# Nanobody design against a Pinidae stress-response A/B barrel domain-containing protein

Target sequence (possibly one domain of the protein): MANSEEESTRTTAIIDFKHTVLAKFKSDLPTQQLQQLIQGLEELCSHLDFVKSFEWGTDFGQVKRQKGFTHIFVITFYGPEGLGAYVSHPLHKSYAEKFMASIEDILILDYSPLYVKSC

Starting nanobody, numbered sequentially along the chain: QVQLVESGGGLVQPGGSLRLSCAASGFTLSSRYMSWVRQAPGEGFEWVSSIFRYGFVYDGDSAKGRFTTSRDDAKNTLYLQMSNLQPEDTGVYYCATGRVFSLRLAFDSWGQGTQVTVSS

All structures and binding effects described here are computed predictions, not measurements.

## Round 1: S50D, G55L, F56N, R99Y

The binder's F56 lay against the target's Q36, L37, G40, Y95 and K98, and its R99 hydrogen-bonded to the backbone of target H47. Binder S50 grazed target L91, and G55 had no steady partner.

The four mutations together were computed to be unfavorable, and the starting design remained the baseline. The variant had no reliable binding pose. Replacing the broad F56 ring with a small polar amide was a plausible cause, though not an isolated one.

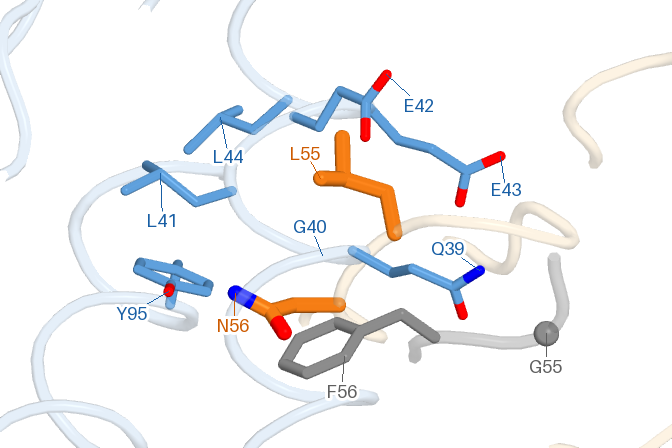
F56N and G55L overlaid on the earlier pose near target G40, E43 and Y95, with old side chains gray, new ones orange and target residues blue. The close-ups each come from a single predicted structure, whose polar contacts are dashed; a bond that most other predictions lack is treated as absent in the text.

## Round 2: G55N, L103R

Neither G55 in CDR2 nor L103 in CDR3 touched the target consistently.

This pair was computed to be strongly favorable and became the baseline. R103 rested on target F50 and A85, while N55 found no steady partner. Binder F101 gained backbone-to-backbone hydrogen bonds with target H47 and D49 and packed on L91, although binder Y33 and R99 stopped packing on H47. Arginine's long reach probably helped seat CDR3, but it was not tested alone.

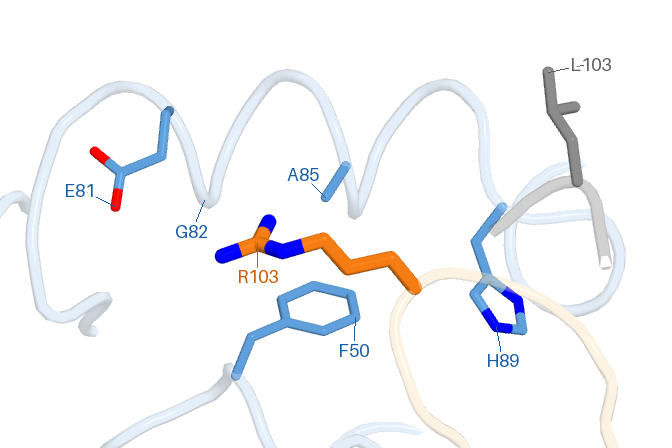
L103R near target F50, A85 and H89, with the old binder overlaid on the new pose.

## Round 3: Y54W, F56Y

In CDR2, Y54 contacted target Q39 and E43, while F56 covered the patch around target L37, G40 and Y95.

Computed binding changed in a strongly unfavorable direction, so both mutations were dropped. No dependable pose emerged. Both side chains grew, and the site may have lacked room for the indole or a partner for the added hydroxyl.

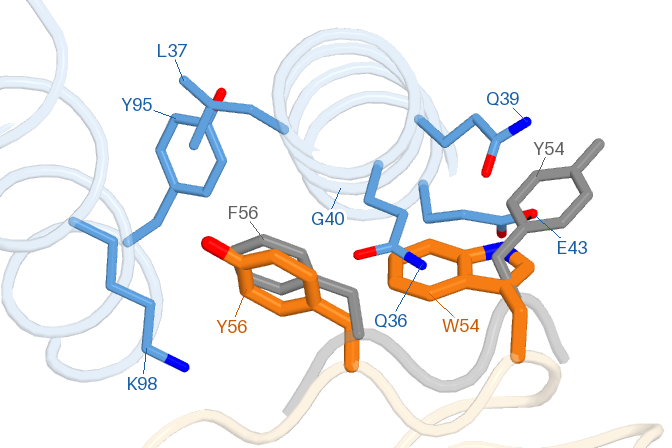
F56Y and Y54W beside target Q36, Q39, G40, E43 and Y95.

## Round 4: Y58A, D59N

Binder Y58 hydrogen-bonded to the backbone of target G40 and packed on L44, L91 and Y95. Binder D59 formed a salt bridge with target K98 and a backbone hydrogen bond to S94.

The pair was computed to be highly unfavorable and was discarded. The variant could not be placed with confidence. Alanine probably left a hole among hydrophobic residues, and asparagine removed the charge facing K98.

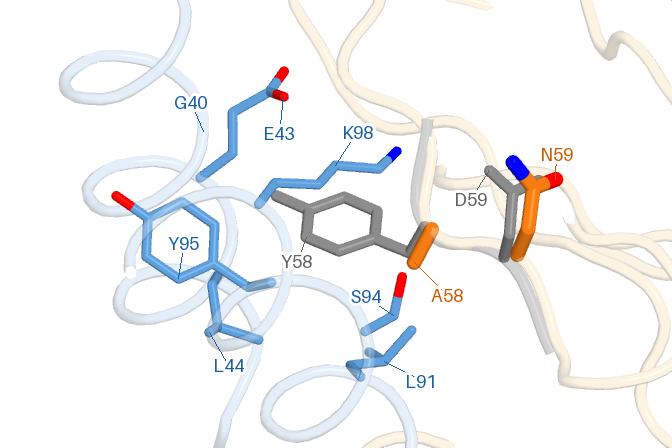
Y58A and D59N overlaid on the earlier pose, with target L44, L91, Y95 and K98.

## Round 5: D59Q, F101I

D59 was again the binder's partner for target K98. In CDR3, F101 packed on target L91 and bonded through its backbone to H47 and D49.

The computed effect was about neutral, and the baseline stayed. Q59 lost the salt bridge but kept the bond to target S94, and binder F56 left target Q36. I101 retained its backbone bonds and packed on target H47, L48 and L91. Either the salt bridge mattered little here or the added packing offset its loss.

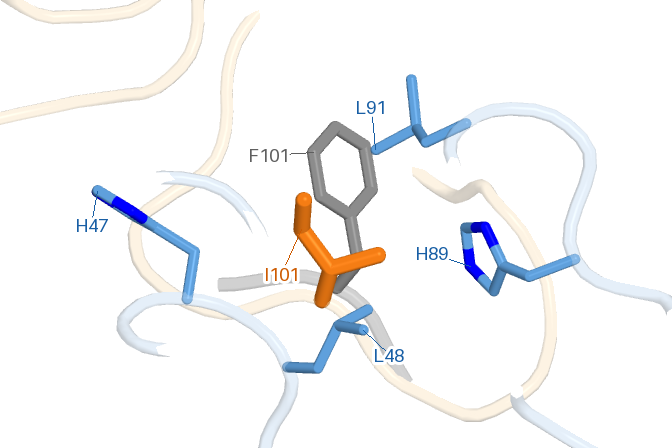
F101I among target H47, L48, H89 and L91.

## Round 6: S50T, F52L

Binder S50 only brushed target L91, and binder F52 lay against target E43 and H47.

These mutations were computed to be unfavorable and were not kept. T50 packed on L91, but L52 touched only E43. Leucine seemed too small to span the surface that the ring had covered.

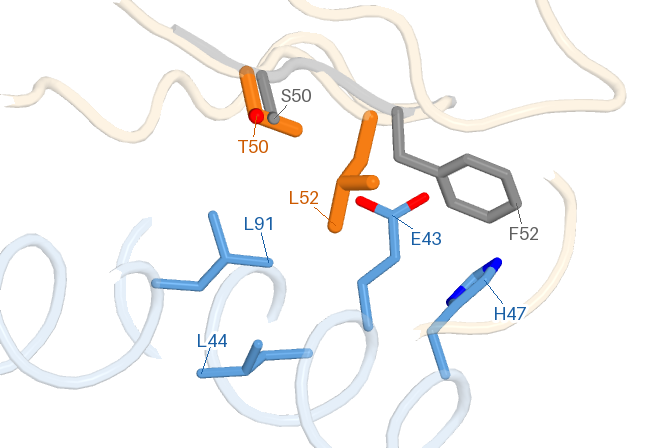
F52L and S50T near target E43, H47 and L91.

## Round 7: Y58K, F101W

The binder's Y58 ring sat among target L44, L91 and Y95, while F101 met target H47, D49 and L91.

A large unfavorable effect was computed, leaving the baseline unchanged. The model settled on no convincing pose. Lysine would have brought a charge into a hydrophobic patch, and tryptophan may have crowded CDR3.

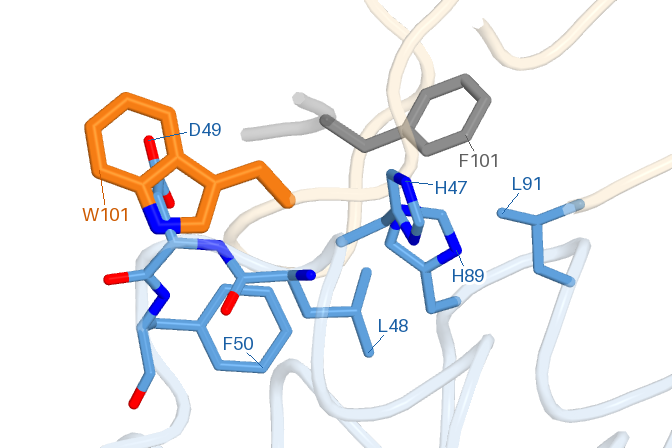
F101W overlaid on the earlier pose beside target H47, D49 and L91.

## Round 8: R99W, R103E

In the baseline's CDR3, R99 scarcely touched target H47, and R103 rested on target F50 and A85.

The combination was set aside after being computed to be very unfavorable. Its placement was uncertain. Glutamate shortened residue 103 and reversed its charge near target E81, which may have caused repulsion, although the bulk of W99 could also have mattered.

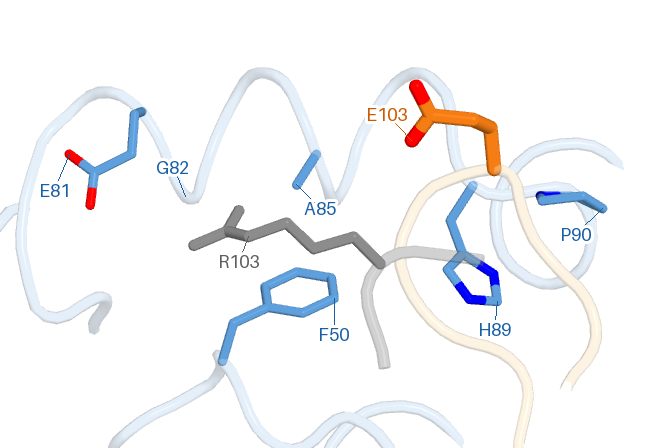
R103E overlaid on the earlier pose near target F50, E81 and A85.

## Round 9: S50G, F101L, R103Y, L105G

Binder S50 grazed target L91, on which F101 also packed. Binder R103 met target F50 and A85, and L105 covered target H89, P90 and L91.

All four were dropped, as the set was computed to be strongly unfavorable. No trustworthy pose was found. Glycine at 105 removed a hydrophobic side chain and probably loosened the loop, but the individual effects could not be separated.

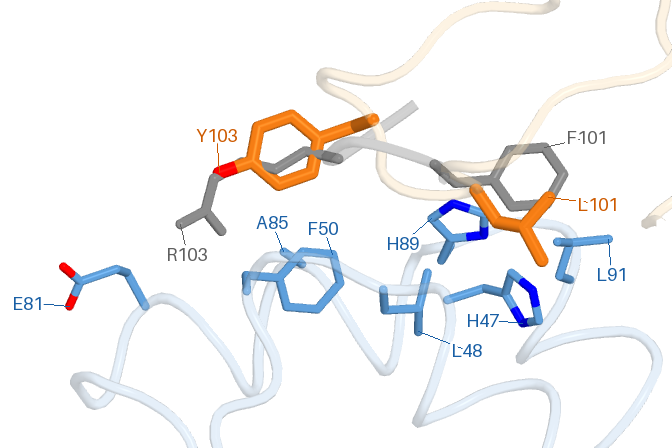
F101L and R103Y with target H47, F50, A85 and L91.

## Round 10: Y33F, S102N

Y33 in CDR1 had no steady contact, and S102 in CDR3 made a backbone hydrogen bond to target H89.

Computed to be favorable, this variant became the baseline. N102 hydrogen-bonded to the backbone of target D49 and packed on F50, while F33 lightly touched target L91. Binder F101 traded its backbone bonds with target H47 and D49 for one with H89, and V100 packed on H47 and L91. Binder F56 lost target Q36. The longer amide may have anchored a rearranged CDR3, though Y33F could have contributed.

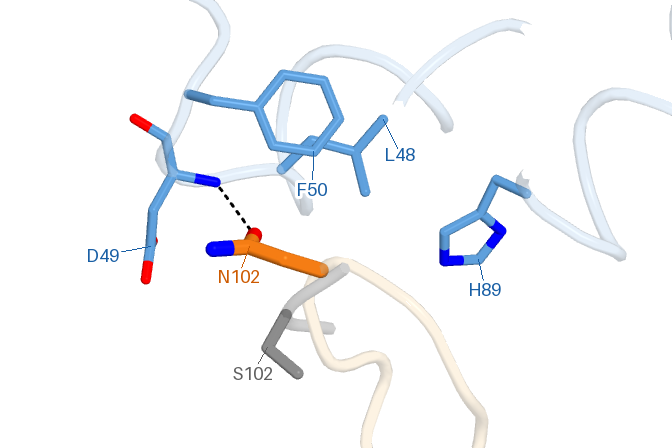
S102N beside target L48, D49, F50 and H89.

## Round 11: Y54R, N55G, Y58F, L105I

Binder Y54 packed on target Q39 and E43, and N55 grazed target Q36. Binder Y58 hydrogen-bonded to the backbone of target G40 and, like L105, packed on target L91.

The set was computed to be favorable and was carried forward as the baseline. R54 formed salt bridges with target E42 and E43, plus hydrogen bonds involving Q36, Q39 and E43. F58 gave up the G40 bond but packed on target L91, S94 and Y95. G55 and I105 kept their predecessors' contacts. Binder F52 gained target L44 and F56 bonded to Q36, while framework W47 left target P90. Pairing arginine with two glutamates was a likely contributor, though none of the four was isolated.

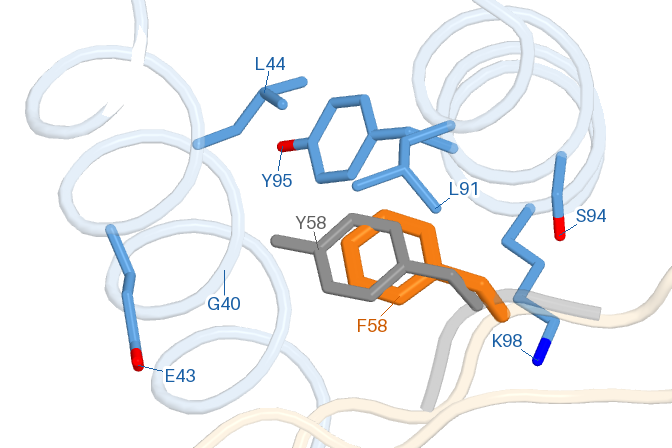
Y58F among target G40, L44, L91, S94 and Y95.

## Round 12: F56V, V100Q

Binder F56 spanned target Q36, L37, G40, Y95 and K98, and binder V100 packed on target H47 and L91.

The computed result was sharply unfavorable, and the baseline held. This variant lacked a credible pose. Valine could cover less surface, and glutamine put a polar group next to L91. All three replacements of F56 had now accompanied a lost pose, suggesting a close fit for phenylalanine.

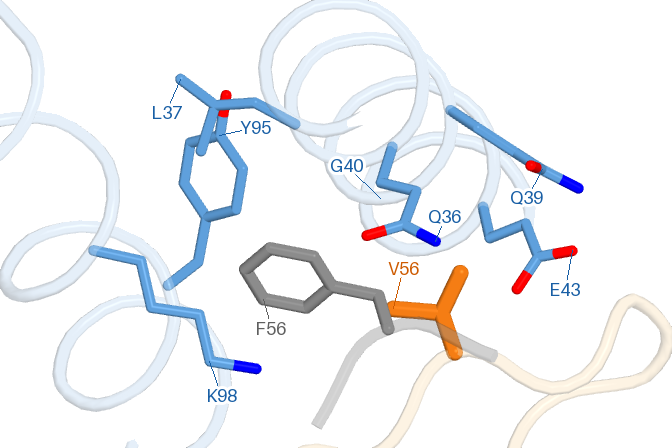
F56V facing target Q36, L37, G40, Y95 and K98.

## Round 13: F58Y, R103K

Binder F58 lay on target L91, S94 and Y95, and binder R103 on target A85.

Though conservative, the pair was computed to be strongly unfavorable and was rejected. Y58 regained the G40 hydrogen bond, but K103 left A85 and only brushed target H89 and P90. Binder R53 lost its backbone bond to target E43, and R54 lost its E43 salt bridge and Q36 bond. The hydroxyl may have shifted CDR2, and charge alone apparently did not reproduce arginine's packing.

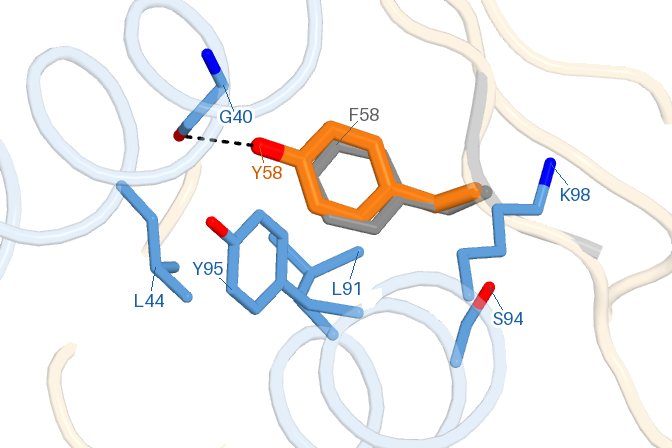
F58Y near target G40, L91, S94 and Y95.

## Round 14: R54S, F58L

Binder R54 bridged target E42 and E43 and bonded to Q36 and Q39. Binder F58 packed on target L91, S94 and Y95.

A markedly unfavorable change was computed, and neither mutation was kept. S54 still touched Q39 and hydrogen-bonded to E43, but both salt bridges disappeared. L58 kept the same partners. Elsewhere, binder F52, F56 and V57 each lost a contact, while F33 and W47 each gained one. The missing charge probably hurt, and leucine may have filled its site less fully.

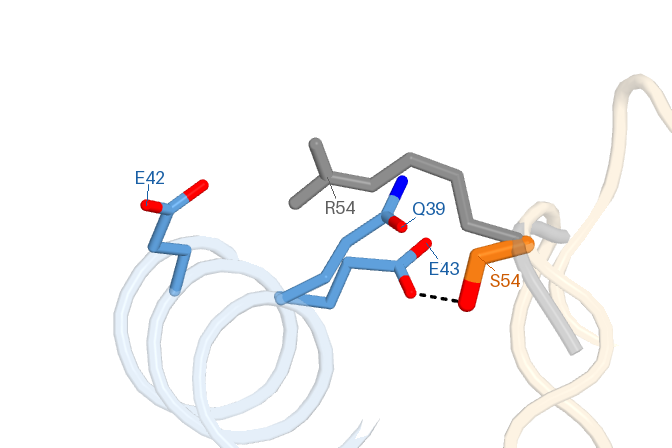
R54S beside target Q39, E42 and E43.

## Round 15: R53N, I105H

Binder R53 engaged target E43 through packing, a backbone hydrogen bond and a salt bridge. Binder I105 rested on target L91.

The pair was computed to be highly unfavorable, so the baseline stood. No reliable pose remained. Asparagine could not supply the salt bridge, and polar histidine probably suited L91 less well than leucine or isoleucine had.

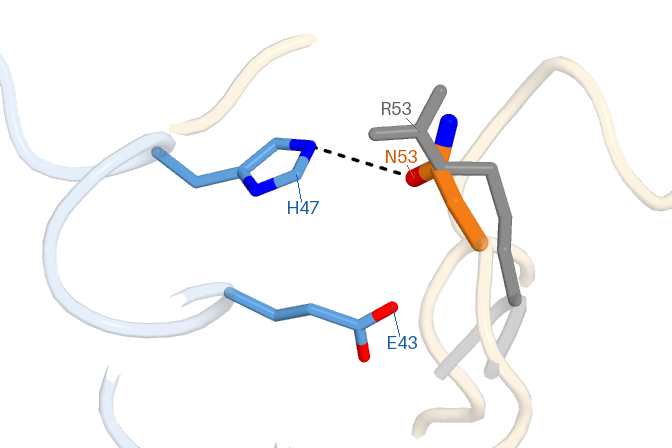
R53N near target E43 and H47.

## Round 16: F52Y, R104Y

Binder F52 contacted target E43, L44, H47 and L91, whereas binder R104 only skimmed target H89 and P90.

These mutations were discarded, their computed effect being strongly unfavorable. Y52 hydrogen-bonded to H47 and the E43 backbone but lost L44 and L91, and binder R53 lost its backbone bond to E43. Y104 remained peripheral. The new polar bonds apparently did not repay the lost hydrophobic packing.

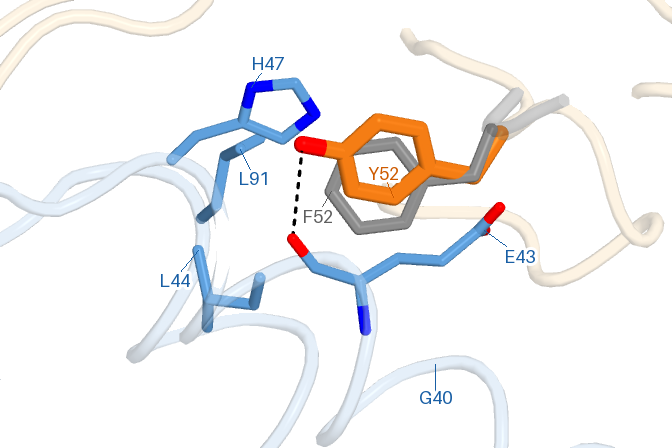
F52Y among target E43, L44, H47 and L91.

## Round 17: D59N, R104E

Binder D59 paired with target K98 and bonded to S94, while binder R104 lightly touched target H89 and P90.

The variant was computed to be very unfavorable and did not replace the baseline. N59 kept the S94 bond without the salt bridge, and E104 grazed only H89. Binder R54 and F56 lost their bonds to target Q36, and N102 stopped packing on D49, though binder W47 regained target P90. Since losing the same salt bridge was tolerated in round 5, it was an incomplete explanation, and the charge reversal at 104 may have contributed.

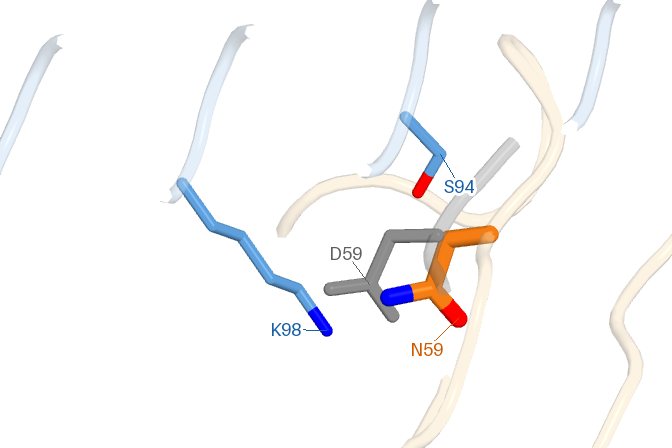
D59N beside target S94 and K98.

## The best design

Sequence of the round 11 variant, the best overall: QVQLVESGGGLVQPGGSLRLSCAASGFTLSSRFMSWVRQAPGEGFEWVSSIFRRGFVFDGDSAKGRFTTSRDDAKNTLYLQMSNLQPEDTGVYYCATGRVFNRRIAFDSWGQGTQVTVSS

It differed from the start by Y33F, Y54R, Y58F, S102N, L103R and L105I. Together these were computed to be strongly favorable, with a confidently predicted interface.

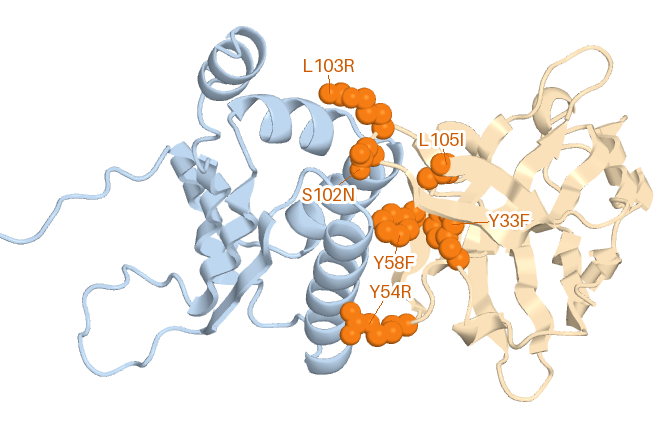
The whole final complex, with the target pale blue, the binder pale orange and side chains that differ from the start as orange spheres.

## What the predictions favored

CDR2 carried much of the modelled interface. The predictions favored phenylalanine at binder positions 52, 56 and 58, covering the target's helical surface around L37, G40, L44, L91 and Y95. They also favored arginines at 53 and 54 facing target E42 and E43. Binder D59 and K64 paired with target K98 and E97, but the evidence for D59 was mixed and K64 was never varied.

In CDR3, the favored arrangement placed aliphatic side chains at 100 and 105 against target L91, asparagine at 102 by target D49 and F50, and arginine at 103 on target A85.

The predictions argued against shrinking the three CDR2 rings or adding hydroxyls to them, putting polar groups against target L91, and replacing the arginines, even with lysine at 103. Every round changed several residues, so these preferences for single positions remained inferences.